# Designing a minibinder against an MPN domain protein

A helix-borne tyrosine, with its broad ring and hydrogen-bonding hydroxyl, marks this site on an MPN domain-containing protein from Sphingomonadales. Around it lie nonpolar side chains and several arginines. Every structure and binding effect described here is computed, and none has been measured.

Target sequence: MTTVLDKARQEPLDPQQARVSAMIAYLRRTVLAAPQGCERFHAIFVDDRRAFLADATLGEGGSAALSVRMRHLFAKALSVGANGLIIAHNHPSGDCRPSAKDIVSTRRLKEIAVALDIELIDHLIITESAVYSMRAGGNL

Starting binder, 83 residues: QADVTGEDIYNALLFIRGGGKTAKKVVKLLAKEIEKNGLKVSQKQYKKLVSKFHKFLKSGKKIDEKAIEKFVEEFIEELKKDQ

This is the structural model for those sequences.
């Protein structure tokens, strides 16, 4: 317990960076809690200062159609007045590399977000051992 | 699923607007009570904590030491019921 407080005191970040970093940790735990063998897609919706507005599980289990997930995602984003989105899903295989479909879907997601004046901050693929960032990987 | 840690809790509460200073106080009090009582926090309770803390901060009520202690006490009682 003291380690968490000591860690926070030793790792100062500006408020927006700190919130995003904390949200990534939350997303990691949330998607990795999915039932064995299941992919879980989860989003955090944020305001213009990247503070939490809401979160939602967008899909779980098999391969739900991406277009269905996009409709639900943006409906929620609009309802809560989101300025930004951070999205994550897990790969039960343990391989955090994106599929071709993941890349194509992420680019389409960004296009829709831009059209709605919403920032797609990142899309993360998470495994027990690693996290892949679409932004860091050049796919945003 | 690995047990929810104090770091997990702190990170989750940190990202709520206006929650930073209050989050530190809540985590410190929760950590003391969780250790003292040998409690565990499930994934379900962890997600509930985020929602409850968000509502606590948005309530419009004064956030003083008494309000924080009450918030923590209420959550600890929920944990005890679920053990």
């Amino acid at each position: 317990m003291t380690t968490v407080l000591d860690k926070a005191r030793q790792e100062p970040l500006d408020p927006q960076q700190a919130r995003v970093s904390a949200m990534i940790a939350y997303l990691r735990r949330t998607v990795l809690a999915a039932p064995q063998g299941c992919e879980r897609f989860h989003a955090i919706f944020v305001d213009d200062r990247r503070a939490f507005l809401a979160d939602a599980t967008l899909g779980e289990g098999g391969s739900a159609a991406l277009s269905v997930r996009m409709r639900h995602l943006f409906a929620k984003a609009l309802s809560v007045g989101a300025n930004g989105l951070i999205i994550a899903h897990n790969h039960p295989s343990g391989d955090c590399r994106p599929s071709a479909k993941d890349i194509v879907s992420t680019r389409r997601l960004k296009e829709i977000a831009v059209a709605l004046d919403i920032e797609l901050i990142d899309h993360l693929i998470i495994t027990e051992s690693a996290v892949y960032s679409m932004r860091a990987g050049g796919n945003l | 699923q690995a047990d929810v840690t104090g770091e997990d809790i702190y990170n989750a509460l940190l990202f709520i607007r206006g929650g930073g200073k209050t989050a530190k106080k809540v985590v410190k009090l929760l950590a003391k009570e969780i250790e003292k009582n040998g409690l565990k926090v499930s994934q379900k309770q962890y997600k509930k904590l985020v929602s409850k803390f968000h509502k606590f901060l948005k309530s419009g009520k004064k956030i003083d030491e008494k309000a924080i202690e009450k918030f923590v006490e209420e959550f600890i009682e929920e944990l005890k019921k679920d053990q």

Substitutions are always in the binder. Each design is built on and compared with the template, the best design so far.

## Design 1: Q1S/E69K

Problem: What follows from shortening the binder's first residue and reversing a charge in helix 4?

Solution: The modelled interaction gets weaker. Q1 rests on target A33 in the template, while E69 has no steady target contact. The variant cannot be placed reliably, and neither substitution can be singled out.

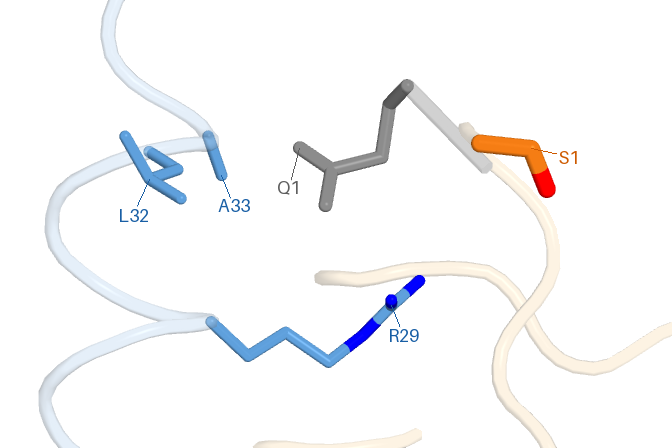
Q1S laid onto the template's pose near target R29, L32 and A33, with the old side chain gray, the new one orange and target residues blue. Only one of the repeated predictions is pictured each time, with dashes for its possible hydrogen bonds; the text goes by what most predictions agree on, which may be fewer bonds.

## Design 2: G6L

Problem: What does a leucine side chain do in place of glycine in helix 1?

Solution: Computed binding goes up, and G6L enters the template. G6 has no lasting contact, whereas L6 grazes target V4, and binder H54 gains packing against target L53. So light a touch explains little; leucine may also steady the helix.

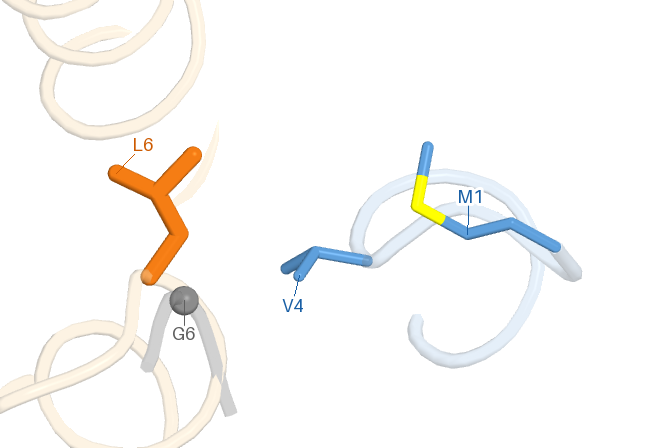
G6L with target M1 and V4.

## Design 3: F15L

Problem: Can leucine stand in for the aromatic ring at this helix 1 position?

Solution: The design is predicted to bind worse. F15 lies against target R19, A22, M23, Y26 and F52, with a backbone hydrogen bond to F52. L15 keeps all but the R19 contact, so its shorter, branched shape may simply fill this largely nonpolar patch less well.

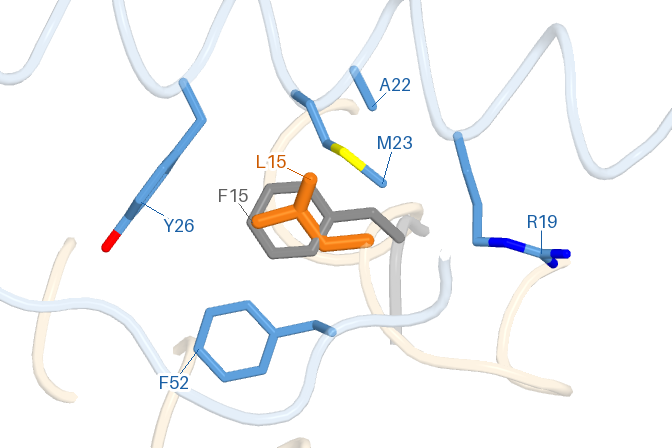
F15L with target R19, A22, M23, Y26 and F52.

## Design 4: E7Y/A12L

Problem: How does helix 1 respond to two bulkier side chains?

Solution: Computed binding falls sharply, leaving no dependable pose. In the template, E7 forms a salt bridge with target K7, and A12 just brushes target Y26. Losing the charge pair or crowding the tyrosine could each be responsible.

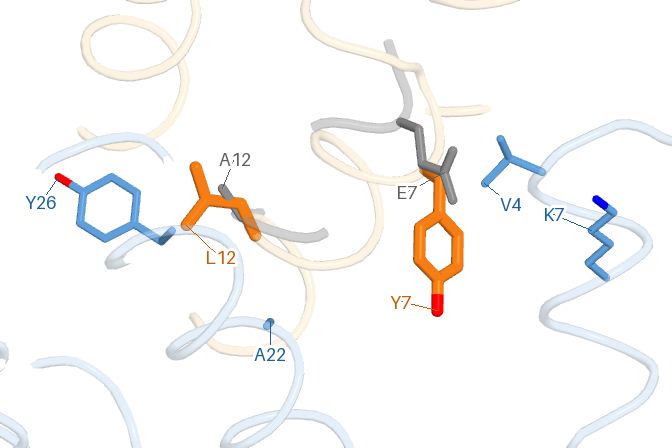
E7Y/A12L with target V4, K7, A22 and Y26.

## Design 5: E7W

Problem: What happens when position 7 alone becomes aromatic?

Solution: The predicted effect is strongly negative, and the pose is uncertain. Tryptophan cannot replace the salt bridge from E7 to target K7. Lost charge or added bulk here might also account for design 4, leaving A12L unjudged.

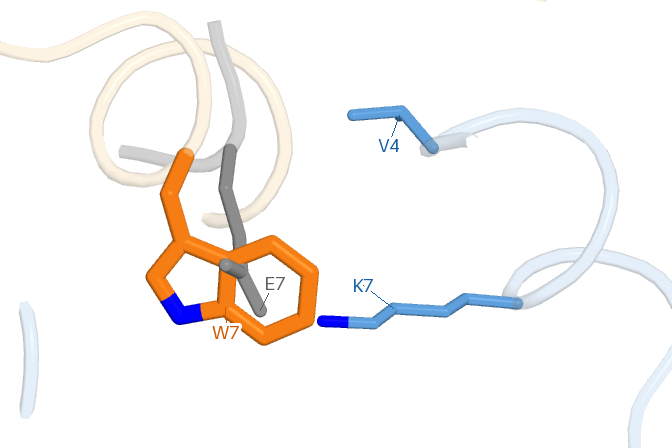
E7W laid onto the template's pose near target V4 and K7.

## Design 6: Y46L

Problem: Does helix 3 need a ring at position 46?

Solution: Predicted binding is about the same, so Y46 stays. Tyrosine touches target Y26 and R29, leucine only Y26, and binder V50 loses its Y26 contact. New links may compensate: a hydrogen bond from binder Q43 to target T30, and a salt bridge from binder K47 to target D55.

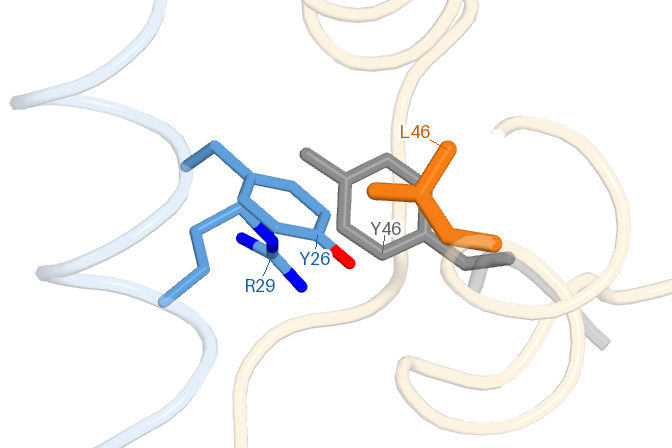
Y46L with target Y26 and R29.

## Design 7: F15V

Problem: How does a small, branched side chain fare at position 15?

Solution: This is expected to be a weaker binder. V15 still meets target A22, M23, Y26 and F52, but loses R19 and the backbone hydrogen bond to F52. Valine probably underfills the patch, and new contacts from binder L6 and K47 do not make up the difference.

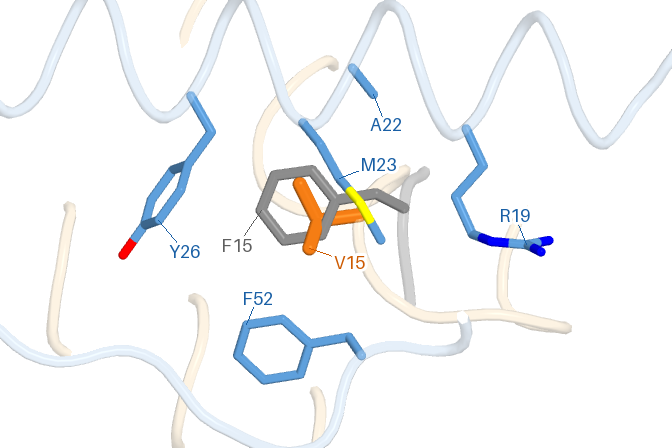
F15V with target R19, A22, M23, Y26 and F52.

## Design 8: K47F

Problem: What if a nonpolar ring replaces this helix 3 lysine?

Solution: The modelled interaction gets much weaker, with no trustworthy pose. K47 lies along target Y26 and T30. Phenylalanine may be too bulky here, or poorly matched to their hydroxyl groups.

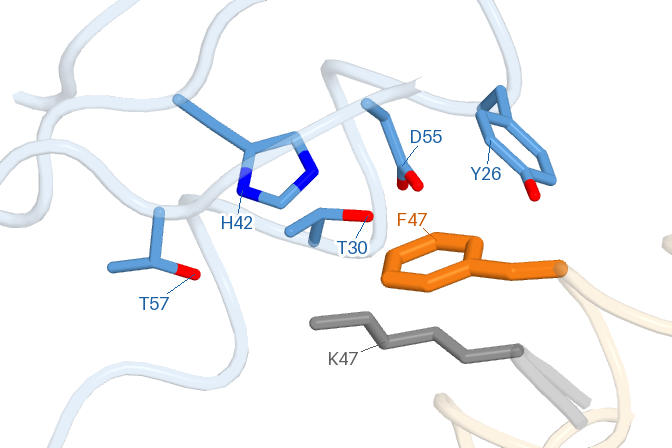
K47F with target Y26, T30, H42, D55 and T57.

## Design 9: Q43E/K47H

Problem: What comes of adding an acid and a histidine to helix 3?

Solution: The design is predicted to bind better, and both substitutions join the template. Q43 hydrogen-bonds to target R29 and touches A33; E43 instead forms a salt bridge with target R40. H47 keeps lysine's packing on target Y26 and T30, while binder V4 loses target R29. The charge pair is a plausible cause, but this design cannot divide the credit.

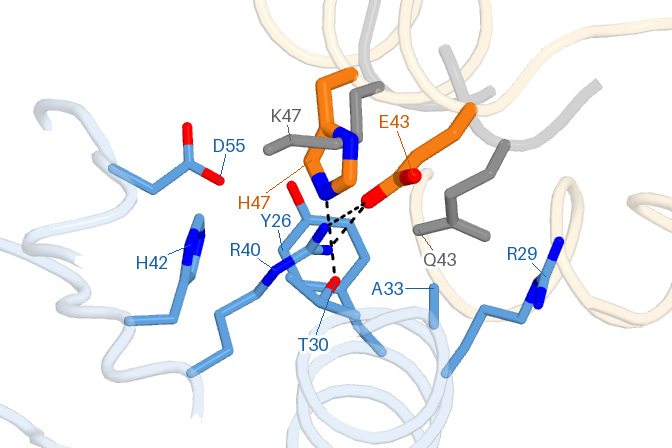
Q43E/K47H with target Y26, R29, T30, A33 and R40.

## Design 10: H54F

Problem: Does phenylalanine suit position 54 in helix 3?

Solution: Computed binding holds level, and H54 stays. Histidine touches target F52 and hydrogen-bonds to the backbone of target L53. Phenylalanine gives up that bond but packs against both residues, apparently an even trade.

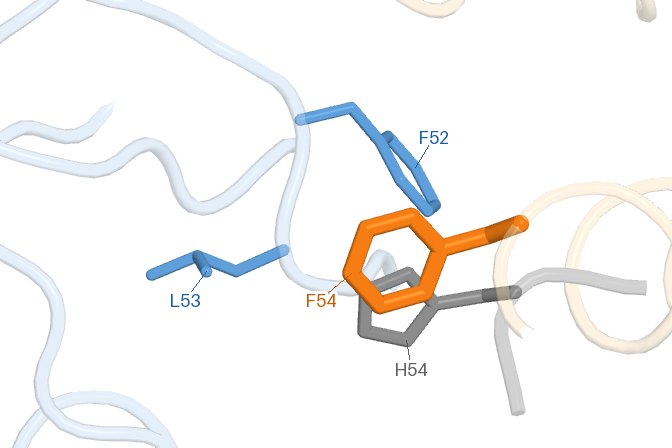
H54F with target F52 and L53.

## Design 11: E43Q

Problem: What happens if position 43 returns to glutamine while H47 remains?

Solution: Computed binding goes down steeply. The salt bridge to target R40 gives way to simple contact with target A33. Because the two side chains are similar in size, this points to the negative charge as important, at least alongside H47.

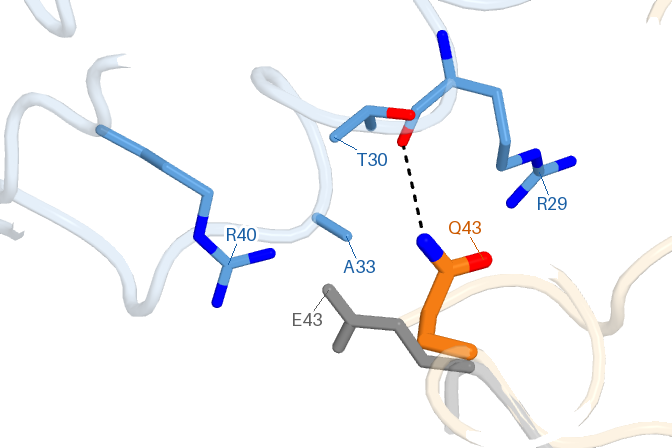
E43Q with target R29, T30, A33 and R40.

## Design 12: F15M

Problem: How does a flexible, unbranched side chain do at position 15?

Solution: The modelled interaction gets stronger, and M15 is carried forward. It keeps target A22, M23, Y26 and F52, but not the contact F15 makes with I44 in this template. Binder N11 and L14 lose contacts, while R17 reaches target R19 and H54 hydrogen-bonds to the target F52 backbone. Methionine may mould to the patch better than a rigid ring or the branched leucine and valine.

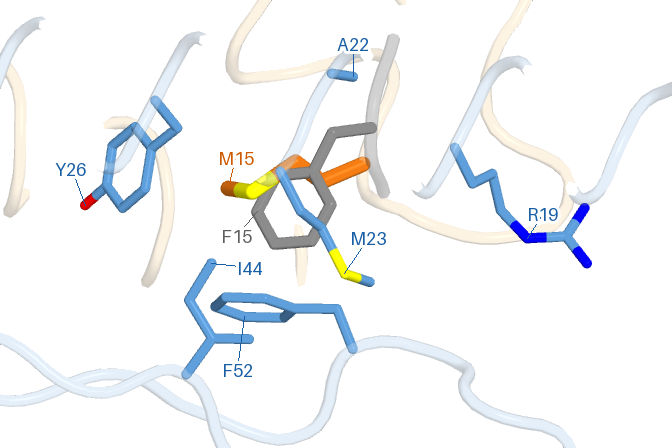
F15M with target A22, M23, Y26, I44 and F52.

## Design 13: H54Y

Problem: What does tyrosine offer at position 54?

Solution: The predicted effect is neutral, leaving the template as it is. Y54 keeps the packing on target F52 and L53 but loses histidine's backbone hydrogen bond. The salt bridge from binder E43 to target R40 also disappears, a caution against explaining design 11 by that bridge alone.

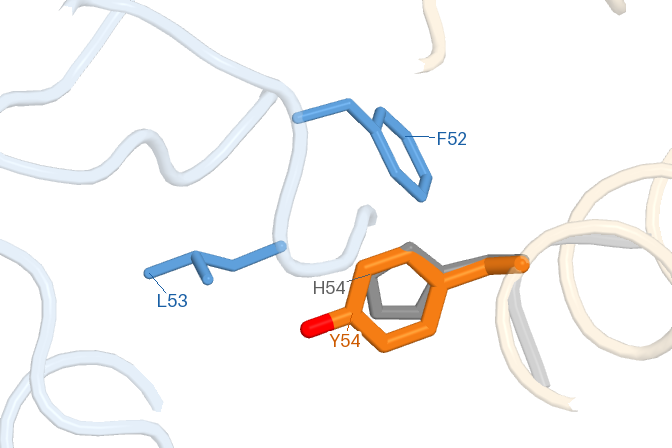
H54Y with target F52 and L53.

## Design 14: G20R/H54N

Problem: What follows from an arginine in helix 2 and a small amide at position 54?

Solution: Predicted binding hardly moves, and neither substitution is kept. R20 skims target A18, where glycine has no steady contact. N54 still touches target F52, but its hydrogen bond goes to the L53 backbone, while binder K58 takes up the F52 backbone. These contacts seem interchangeable.

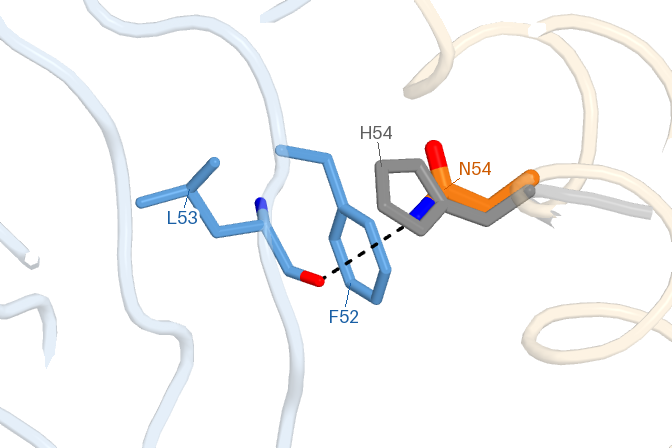
H54N with target F52 and L53.

## Design 15: D8V/H47F

Problem: Can nonpolar side chains replace polar ones in helices 1 and 3?

Solution: This is expected to be a far weaker binder, and its placement is unreliable. The pair removes both the salt bridge from D8 to target R29 and the hydrogen bond from H47 to target Y26. The result echoes K47F, though either substitution could contribute.

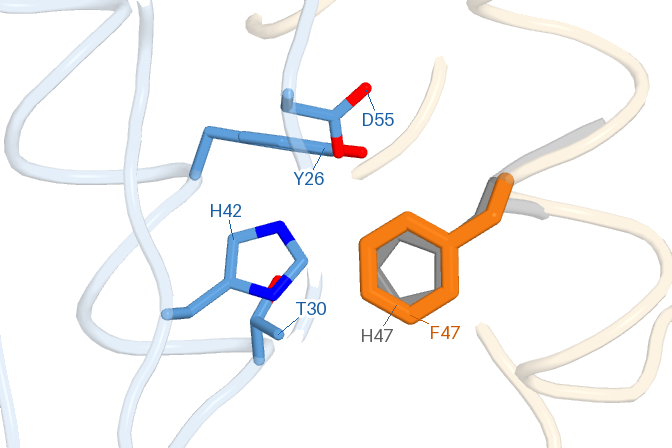
H47F laid onto the template's pose near target Y26, T30, H42 and D55.

## Design 16: M15E

Problem: How does position 15 respond to a negative charge?

Solution: The design is predicted to bind much worse, with no credible pose. M15 sits among target A22, M23, Y26 and F52. Burying a carboxylate there would probably strip away its water without supplying a charged partner.

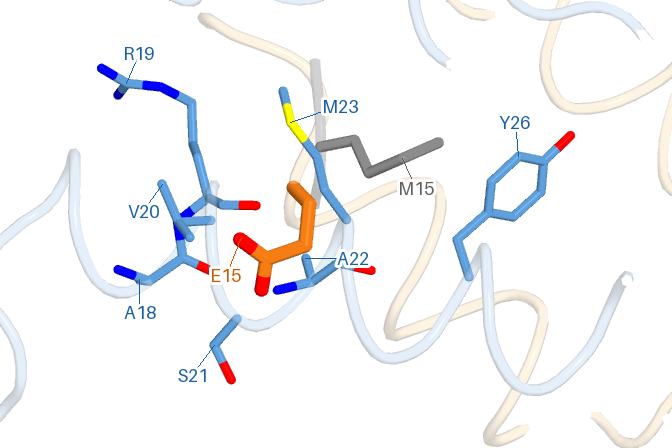
M15E laid onto the template's pose near target R19, A22, M23 and Y26.

## Design 17: H54F

Problem: Does phenylalanine at position 54 behave differently now that M15 is present?

Solution: Computed binding is essentially unchanged, so H54 remains. F54 preserves the packing on target F52 and L53 without the hydrogen bond to the F52 backbone, which suggests that bond is dispensable.

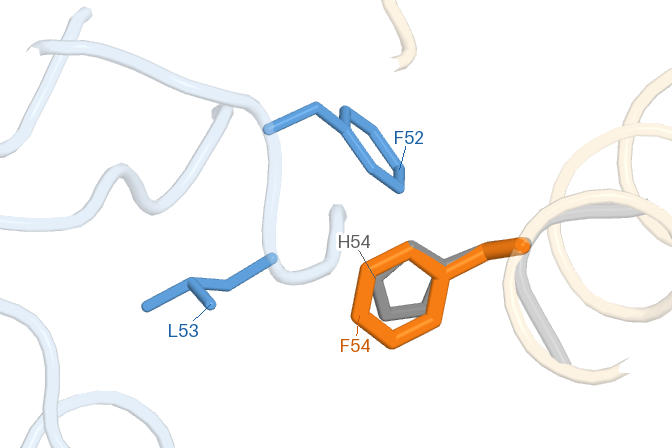
H54F with target F52 and L53.

## Design 18: D8Q/V50Y

Problem: What results from neutralizing position 8 and enlarging position 50 in helix 3?

Solution: The predicted effect is heavily negative, and no pose is well supported. Glutamine cannot keep the salt bridge from D8 to target R29, and tyrosine may overfill the space V50 occupies against target Y26 and F52. Their separate effects are unknown.

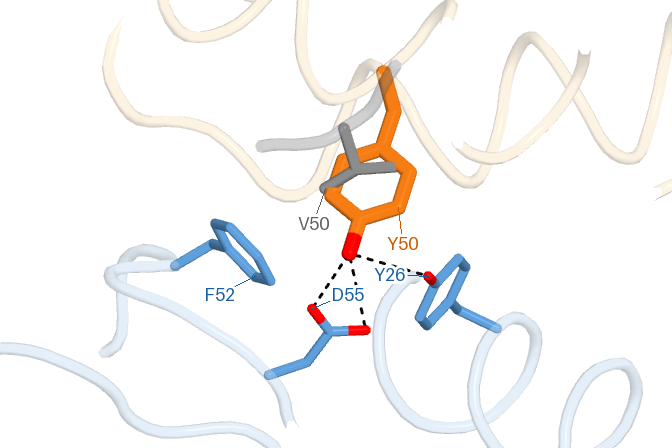
V50Y with target Y26, F52 and D55.

## Design 19: Q1S/M15F

Problem: What does serine at the first position do together with a return to phenylalanine at 15?

Solution: The modelled interaction weakens, and the template stands. S1 loses target A33. F15 regains target I44, and binder N11 and L14 recover contacts, but R17 loses target R19 and H54 its backbone hydrogen bond. This largely reverses design 12, so Q1S need not be the cause.

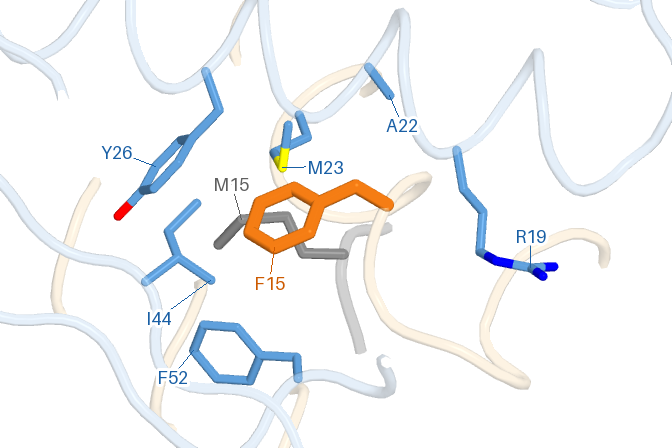
M15F with target A22, M23, Y26, I44 and F52.

## The final design

The best overall is design 12, carrying G6L/F15M/Q43E/K47H. It is predicted to bind far better than the starting binder, and its interface is modelled with confidence.

Final sequence: QADVTLEDIYNALLMIRGGGKTAKKVVKLLAKEIEKNGLKVSEKQYHKLVSKFHKFLKSGKKIDEKAIEKFVEEFIEELKKDQ

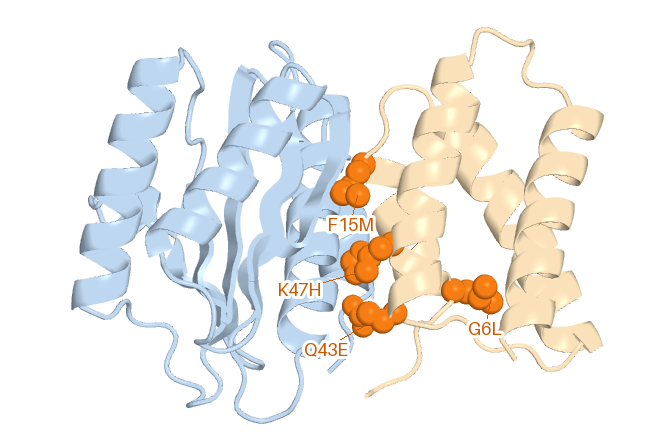
The whole final complex, with the target pale blue, the binder pale orange and side chains that differ from the start as orange spheres.

## What this target wants from a binder

The predictions favor close packing around target Y26 and F52, flanked by acidic side chains. At binder position 15, methionine does best, followed by phenylalanine; leucine and valine fall short, and glutamate is strongly disfavored. Binder A12, Y46, H47 and V50 also surround target Y26. Position 46 accepts leucine, while position 47 appears to suit histidine or lysine but not phenylalanine.

Among the acids, the predictions favor glutamate at 43, facing target R40, and glutamate over an aromatic ring at 7. Keeping D8 opposite target R29 and keeping positions 12 and 50 small look prudent, although these change only in paired substitutions. Leucine is preferred to glycine at 6. Position 54 is tolerant, with histidine, phenylalanine and tyrosine giving similar computed binding.